The target is the ribonuclease P protein component from a Spirochaetaceae bacterium.

Here is its sequence: MRRSLTRHERLRGRQDIENVFHRGSAYRCRGLAMKCSENGLTWSRVLVVSPRSVGKAVRRNRLRRIGKEIFRTIKYAVCDGYDFVFVVYPGDYSFGARRQQFIRVLSDANLLTIL

And here is our starting antibody Fv, with its heavy chain (HC) and light chain (LC) each numbered sequentially: VH: QVQLPESGPRLVKPSETLSLTCSVSGESDFDGESAATWIRQHPGKGLEWIGNIVNKDLIGYSPSLKTRLTISIDTSKNQFYLRLNSATAADTAVYYCARLTRIRDSSGFNVWVMGVWGQGTTVTVSS VL: DIVMTQSPLSLPVTPGEPASISCRSSQSLDASNGLRRLDWYLQKPGQSPQLLIYLASNRFSGVPDRFSGSGSGTYFTLKISRVEAEDVGVYYCMQRLQQPHTFGQGTKVEIK

Here is the predicted structure of the unmutated complex.
């Protein structure tokens, strides 16, 4: 089963990103916030960000990389047709703990197709 | 192919743990995702969703059973497990396991369906 | 919990005649991406349930074309264009928009 994020699965357009932030539904748990909005496509797109308050770019890039990898492992169960923005906050969380954060916010939004 | 252990009806005493195993057999070309749903049917009643699992950690539980319920998988054995602690007479039912199968609809959406069901296991909880 | 209500609960039929079963939900089953999160199952006497229709209107593999599903929002219908003897059993609708996934009470279809 392919689980990599392809180029078209990345949310990139400024207007599309602004739409999610301003019109999207918000969900959160400790360590993670998510906004999501319908996109009209037959697939979903994702953007992972870290807060500027984290400081140096290396640390922010590490948080972003962790979030992208987690999403890769669960995207097969995520609803199609949505744009997602995930804000990954710093904290002493294992990979498994952060994966549960993603599962929690997606479940709260009813966007895990299998659950 | 979805199968439950072929031991016939199962008796469980009140307060004990109900444990069931669902074995998946057949084609290995559906590899990657191991997913199943547990459903039960009380005598003379309709169907009740108990919970589902995808791989080891995407798990949903019925809220009414959640405090007593554990669903798990052993991917090396292709087996799904249900454990229901503190059994009572109200847990008497036929328990079904159904494989969740990923299909692609005509519009290109990936969807999961309960396409293959086991034959069911009758569980009676009584003294 | 989303409550699913089926009608009728008992449906005697004559082979060759059409049959229709309705399913109402306490809230819309339309997901925001346009998918209608309603499935139909048949449990023949002494058997496990089997999937007939998924996402309101899609026939599952191997299901005869005499079965069709339709509807949206809170009202859904399963139709059998010409009932055959092997179609007897209890039909269930199920929502999978949100947990817990819930079934209707069942509609028993039997030969007159």
């Amino acid at each position: 089963m392919r689980r990599s994020l392809t180029r078209h699965e990345r949310l990139r357009g400024r207007q599309d990103i602004e739409n999610v932030f301003h019109r999207g539904s918000a969900y959160r748990c400790r360590g993670l916030a998510m906004k999501c909005s319908e996109n009209g496509l037959t697939w979903s797109r994702v953007l992972v960000v870290s807060p500027r308050s984290v400081g140096k770019a290396v640390r922010r890039n590490r948080l972003r990389r962790i979030g992208k990898e987690i999403f890769r492992t669960i995207k097969y169960a995520v609803c199609d047709g949505y744009d997602f923005v995930f804000v990954v906050y710093p904290g002493d969380y294992s990979f498994g703990a952060r994966r549960q954060q993603f599962i929690r916010v997606l479940s709260d939004a009813n966007l895990l197709t299998i659950l | 192919q979805v199968q439950l252990p072929e031991s016939g009806p199962r008796l469980v005493k009140p307060s004990e743990t109900l444990s069931l195993t669902c074995s998946v057999s057949g084609e290995s070309d559906f590899d990657g995702e191991s997913a199943a749903t547990w459903i039960r049917q009380h005598p003379g009643k309709g169907l009740e969703w108990i919970g589902n699992i995808v791989n080891k950690d995407l798990i949903g539980y019925s809220p009414s059973l959640k405090t007593r319920l554990t669903i798990s998988i052993d991917t090396s054995k292709n087996q799904f497990y249900l454990r229901l602690n503190s059994a009572t007479a109200a847990d008497t039912a036929v328990y079904y396991c159904a494989r969740l199968t990923r299909i692609r609809d005509s519009s290109g959406f990936n969807v999961w369906v309960m396409g293959v069901w086991g034959q069911g296991t009758t569980v009676t909880v009584s003294s | 919990d989303i409550v699913m209500t089926q009608s009728p609960l008992s449906l005697p039929v004559t082979p060759g005649e059409p049959a229709s079963i309705s399913c109402r939900s306490s809230q819309s089953l339309d997901a925001s991406n346009g998918l209608r999160r309603l499935d139909w199952y048949l449990q023949k006497p002494g058997q496990s349930p089997q999937l007939l229709i998924y996402l309101a209107s899609n026939r599952f593999s191997g299901v005869p074309d005499r079965f069709s599903g339709s509807g949206s929002g809170t009202y859904f219908t399963l139709k059998i264009s010409r009932v055959e003897a092997e179609d007897v059993g209890v039909y269930y609708c199920m929502q999978r928009l949100q947990q817990p996934h819930t079934f209707g009470q069942g509609t028993k279809v039997e030969i007159k």

Every structure and binding effect I describe is computed, not measured.

## Mutant 1: HC E33N

We begin with HC E33N, in CDR-H1, and the result is a gain in predicted binding over the start. With glutamate here, the antibody has no reliably modelled position on the target. With asparagine it does, and HC N33 rests against target Y76, on a helix. A shorter, neutral side chain may suit that ring, though we have no earlier contacts to compare. This becomes the current lead.

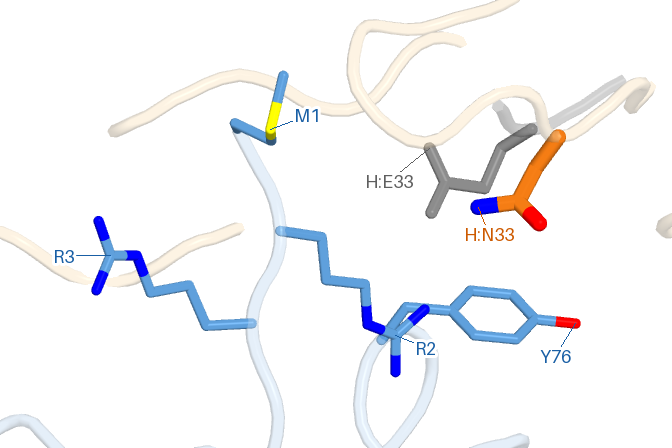
Here is HC E33N near target M1, R2, R3 and Y76, with the old side chain gray, the new one orange and the target's residues blue. Each close-up shows one of several predicted models, with close polar atoms joined by dashes; the description keeps to bonds found in a majority of the models.

## Mutant 2: HC V54L + HC W112H + LC Q99T

After HC V54L + HC W112H + LC Q99T, the modelled interface is plausibly about as stable as before. HC L54, in CDR-H2, meets target Y76 and I114, just as valine does. In CDR-H3, HC H112 hydrogen-bonds to target T113 but gives up tryptophan's contact with target Y76. In CDR-L3, LC T99 sits more closely against target L115. These small changes may cancel, and we keep the current lead.

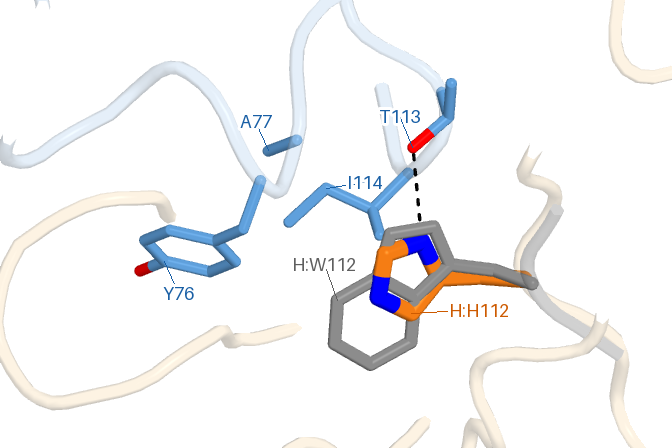
This is HC W112H beside target Y76, A77, T113 and I114.

## Mutant 3: LC S32G

The thing to know about LC S32G is that it strengthens the predicted interaction. At this CDR-L1 position, serine and glycine both just graze the target's strand residues E38 and Y82, so the contacts don't explain it. Perhaps glycine's backbone freedom helps the loop settle. We carry it forward.

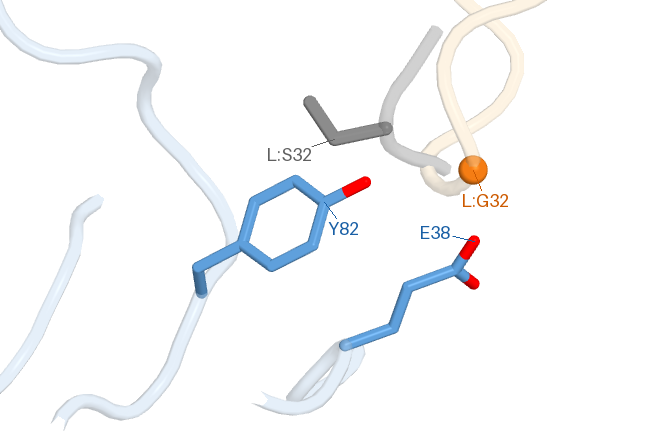
LC S32G appears near target E38 and Y82, with the old binder laid onto the new pose.

## Mutant 4: HC F109A + LC L35F

The computed binding call for HC F109A + LC L35F is a large loss. In the current lead, HC F109 in CDR-H3 lies against target loop residues T42 and D80, while LC L35 in CDR-L1 brushes target C79. The mutant no longer docks in any convincing way. Losing the HC ring may remove an anchor, or the new LC ring may crowd its loop; we can't separate the two, and we keep neither.

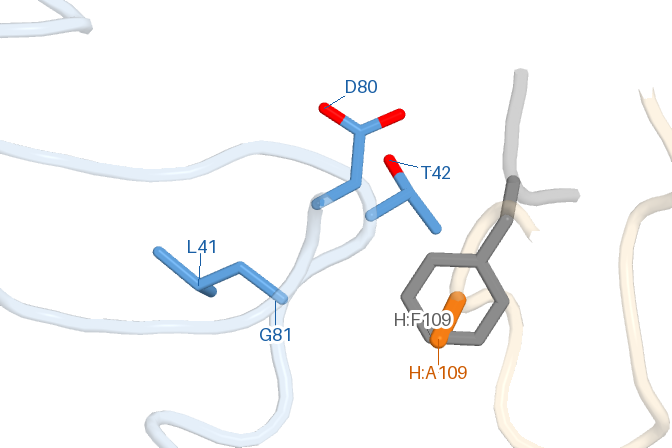
Here we see HC F109A with target L41, T42, D80 and G81.

## Mutant 5: HC N110D

HC N110D seems to diminish predicted affinity. HC N110, in CDR-H3, makes a backbone hydrogen bond to target D80. Aspartate is nearly the same shape, but it puts a negative charge beside that carboxylate. Repulsion is the likely explanation, and the current lead stands.

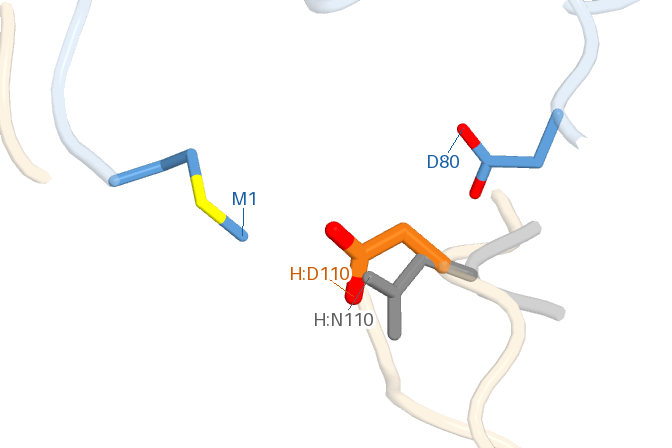
This view shows HC N110D with target M1 and D80.

## Mutant 6: LC N58D + LC R96S + LC Q99I

If I had to sum up the prediction for LC N58D + LC R96S + LC Q99I in a word, it'd be neutral. LC position 58, in CDR-L2, makes no lasting contact either way. In CDR-L3, LC S96 loses arginine's faint contact with target T113, while LC I99 settles against target L115. Hydrogen bonds also appear from HC N110 to target D80 and from LC N33 to the backbone of target G81. The added contacts bring no clear benefit, so we leave these mutations behind.

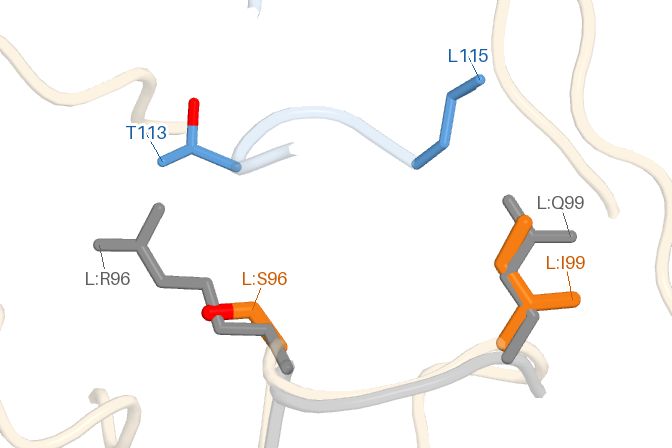
Here are LC Q99I and LC R96S with target T113 and L115.

## Mutant 7: HC N55M

When we examine predicted binding for HC N55M, the result is roughly parity with the current lead. This CDR-H2 asparagine only skims target M1 and Y76, whereas methionine leans on the Y76 ring. Extra hydrophobic contact apparently buys little here, and we don't keep it.

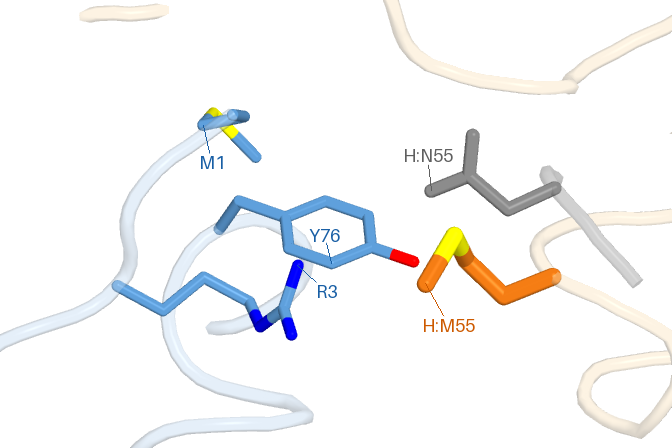
HC N55M is drawn with target M1, R3 and Y76.

## Mutant 8: HC N110K + LC A31Q

The modelled interface after HC N110K + LC A31Q is plausibly more stable. In CDR-L1, alanine hardly reaches target Y82, but the longer LC Q31 lies against target C79 and hydrogen-bonds to the backbone of target N110. LC R37 and LC R96 also gain hydrogen bonds to the backbone of target L115, the C-terminal residue.

You might expect HC K110 to form a salt bridge with target D80, but it makes only glancing contact, and the backbone hydrogen bond is gone. That points toward the light chain without proving it. Both mutations enter the current lead.

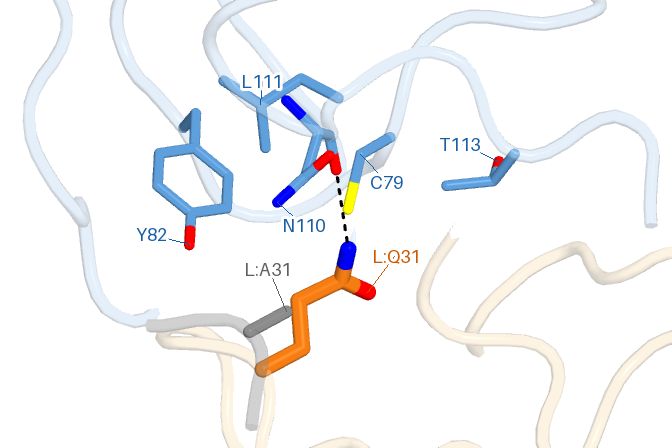
This is LC A31Q among target C79, Y82, N110, L111 and T113.

## Mutant 9: HC G32D + HC N55D + HC K110N

What you should know about HC G32D + HC N55D + HC K110N is that it strengthens the computed interaction. In CDR-H1, where glycine just brushes target M1, HC D32 forms a salt bridge with target R3. HC D55 turns faint contacts into a hydrogen bond to target Y76 and a salt bridge with target R99, on a helix. HC position 110 returns to asparagine, still only grazing target D80.

Elsewhere, HC D57 gains a hydrogen bond to target Q100, while HC L58 comes away from target Y76 and I114. Matching charges plausibly offers what methionine at HC 55 could not, although no mutation is isolated here. We keep all three.

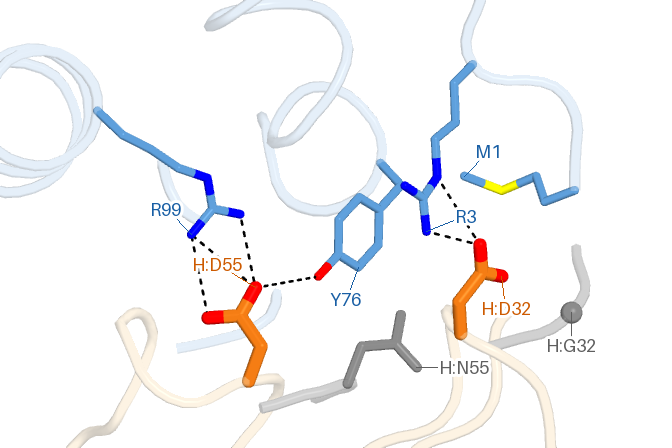
Here are HC N55D and HC G32D with target M1, R3, Y76 and R99.

## Mutant 10: HC L58F + LC R96T

For HC L58F + LC R96T, the predicted binding call is a large loss. HC L58, in CDR-H2, rests on target I103 and L112, and phenylalanine adds target I74, Y76, A77 and I114. LC T96 trades a slight contact with target T113 for packing on target L115.

But look at the hydrogen bonds to the target's backbone: HC N52 loses I114, HC W112 loses Y76, and LC R37 loses T113. I suspect the bigger ring pushes its neighbours out of place. We stay with the current lead.

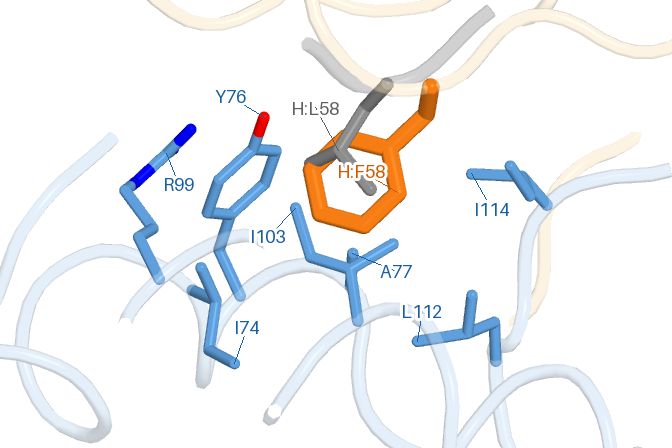
HC L58F is shown among target I74, Y76, A77, I103, L112 and I114.

## Mutant 11: HC F109R + LC N33G + LC Q99K

HC F109R + LC N33G + LC Q99K seems to lower the expected affinity. HC R109 still lies against target D80, but it forms no salt bridge and loses target T42. In CDR-L1, LC G33 gives up hydrogen bonds with target D80 and Y82, along with packing on Y82, for a backbone bond to target E38. LC K99 loses glutamine's hydrogen bond and close fit with target L115. Any of these could contribute, and none goes forward.

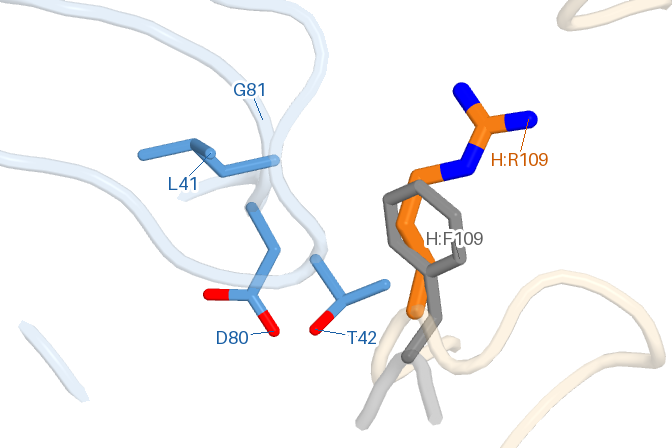
This is HC F109R beside target L41, T42, D80 and G81.

## Mutant 12: HC D31S + HC V54L + HC G60A

In a word, the prediction for HC D31S + HC V54L + HC G60A is better. HC L54 keeps valine's contacts with target Y76 and I114 and also reaches target A77. HC position 31 has no steady contact before or after, and HC A60 loses glycine's faint one with target L115. HC L58 regains target Y76, and LC L97 gains a backbone hydrogen bond to target N110, while LC R37 lets go of target T113.

Remember that HC V54L is also part of the neutral mutant 2, so any benefit from leucine may depend on its surroundings. This is now the current lead.

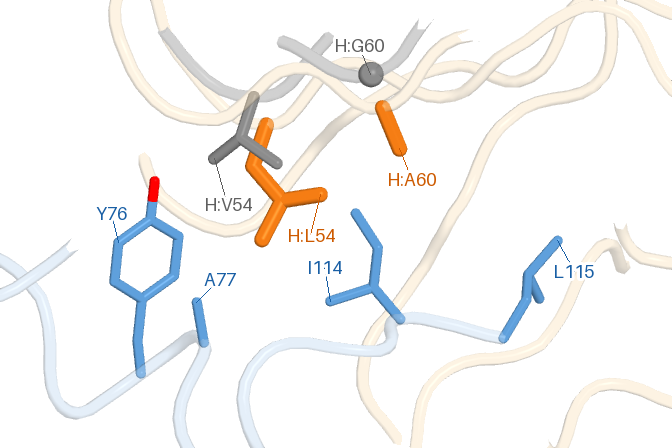
Here are HC V54L and HC G60A with target Y76, A77, I114 and L115.

## Mutant 13: HC D57Q + HC L58F

We examine HC D57Q + HC L58F, and the result is a large loss in predicted binding relative to the current lead. HC D57, in CDR-H2, has a salt bridge with target R99 and a hydrogen bond to target Q100; glutamine keeps neither. HC D55 loses its bridge to target R99 too. HC F58 again spreads onto target I74 and A77, while HC L54 loses A77. Both lost charge and added bulk are suspects, and we discard the pair.

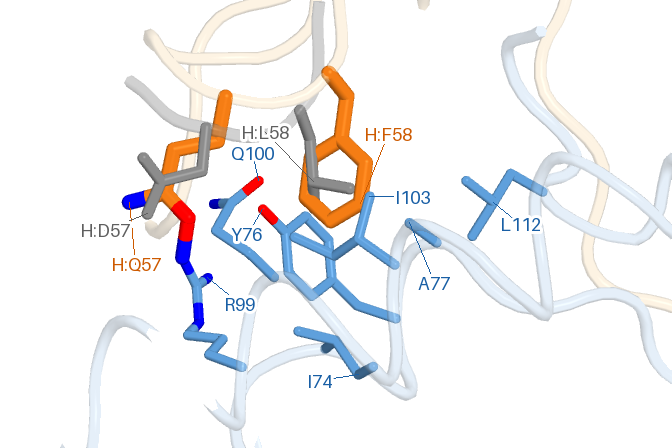
HC L58F and HC D57Q appear with target Y76, A77, R99, Q100 and I103.

## Mutant 14: HC W112F + LC R96T

After HC W112F + LC R96T, the computed interface is plausibly more stable. HC F112 keeps tryptophan's packing on target Y76 and I114 and adds target T113. LC T96 fits against target I114, where arginine only skims target T113, and HC L58 picks up target L112. The smaller side chains may fit the target's tail more snugly, and we keep both. Since LC R96T is also in mutant 10, suspicion there falls more heavily on HC L58F.

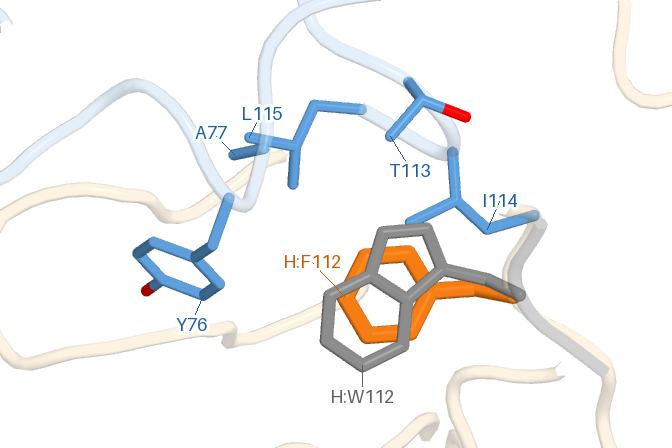
This is HC W112F with target Y76, A77, T113, I114 and L115.

## What this target wants

Mutant 14 is our best design overall, with a confidently modelled interface and far better predicted binding than the start.

Here is its sequence: VH: QVQLPESGPRLVKPSETLSLTCSVSGESDFSDNSAATWIRQHPGKGLEWIGNILDKDLIAYSPSLKTRLTISIDTSKNQFYLRLNSATAADTAVYYCARLTRIRDSSGFNVFVMGVWGQGTTVTVSS VL: DIVMTQSPLSLPVTPGEPASISCRSSQSLDQGNGLRRLDWYLQKPGQSPQLLIYLASNRFSGVPDRFSGSGSGTYFTLKISRVEAEDVGVYYCMQTLQQPHTFGQGTKVEIK

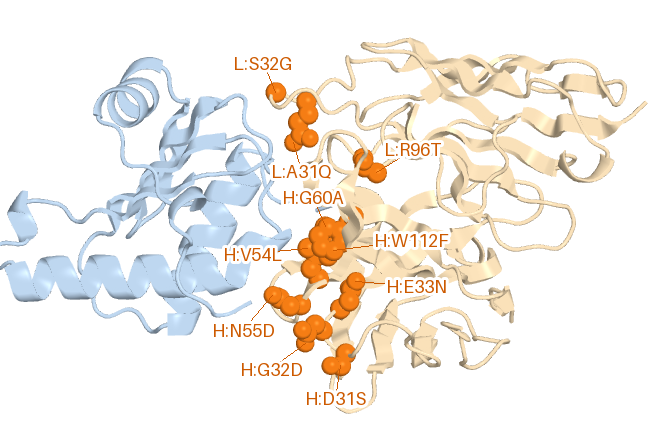
In the whole final complex, the target is pale blue, the binder pale orange, and side chains that differ from the start are orange spheres.

So what do the predictions favor? First, moderately sized hydrophobic side chains around target Y76 and the target's tail, L112 to L115: leucines at HC 54 and 58 and phenylalanine at HC 112, with a compact threonine at LC 96. Second, aspartates at HC 55 and 57 to pair with target R99 and hydrogen-bond to target Y76 and Q100. Third, a hold on target T42, D80 and Y82, through an aromatic ring at HC 109 and hydrogen bonds from asparagines at HC 110 and LC 33. Most of that is inferred from grouped mutations; only asparagine at HC 33 and glycine at LC 32 show predicted gains on their own.

The predictions argue against a negative charge at HC 110, beside target D80. Less directly, they argue against phenylalanine at HC 58, removing the ring at HC 109, and neutralizing HC 57. They tend to favor added packing when the key salt bridges and backbone hydrogen bonds survive it.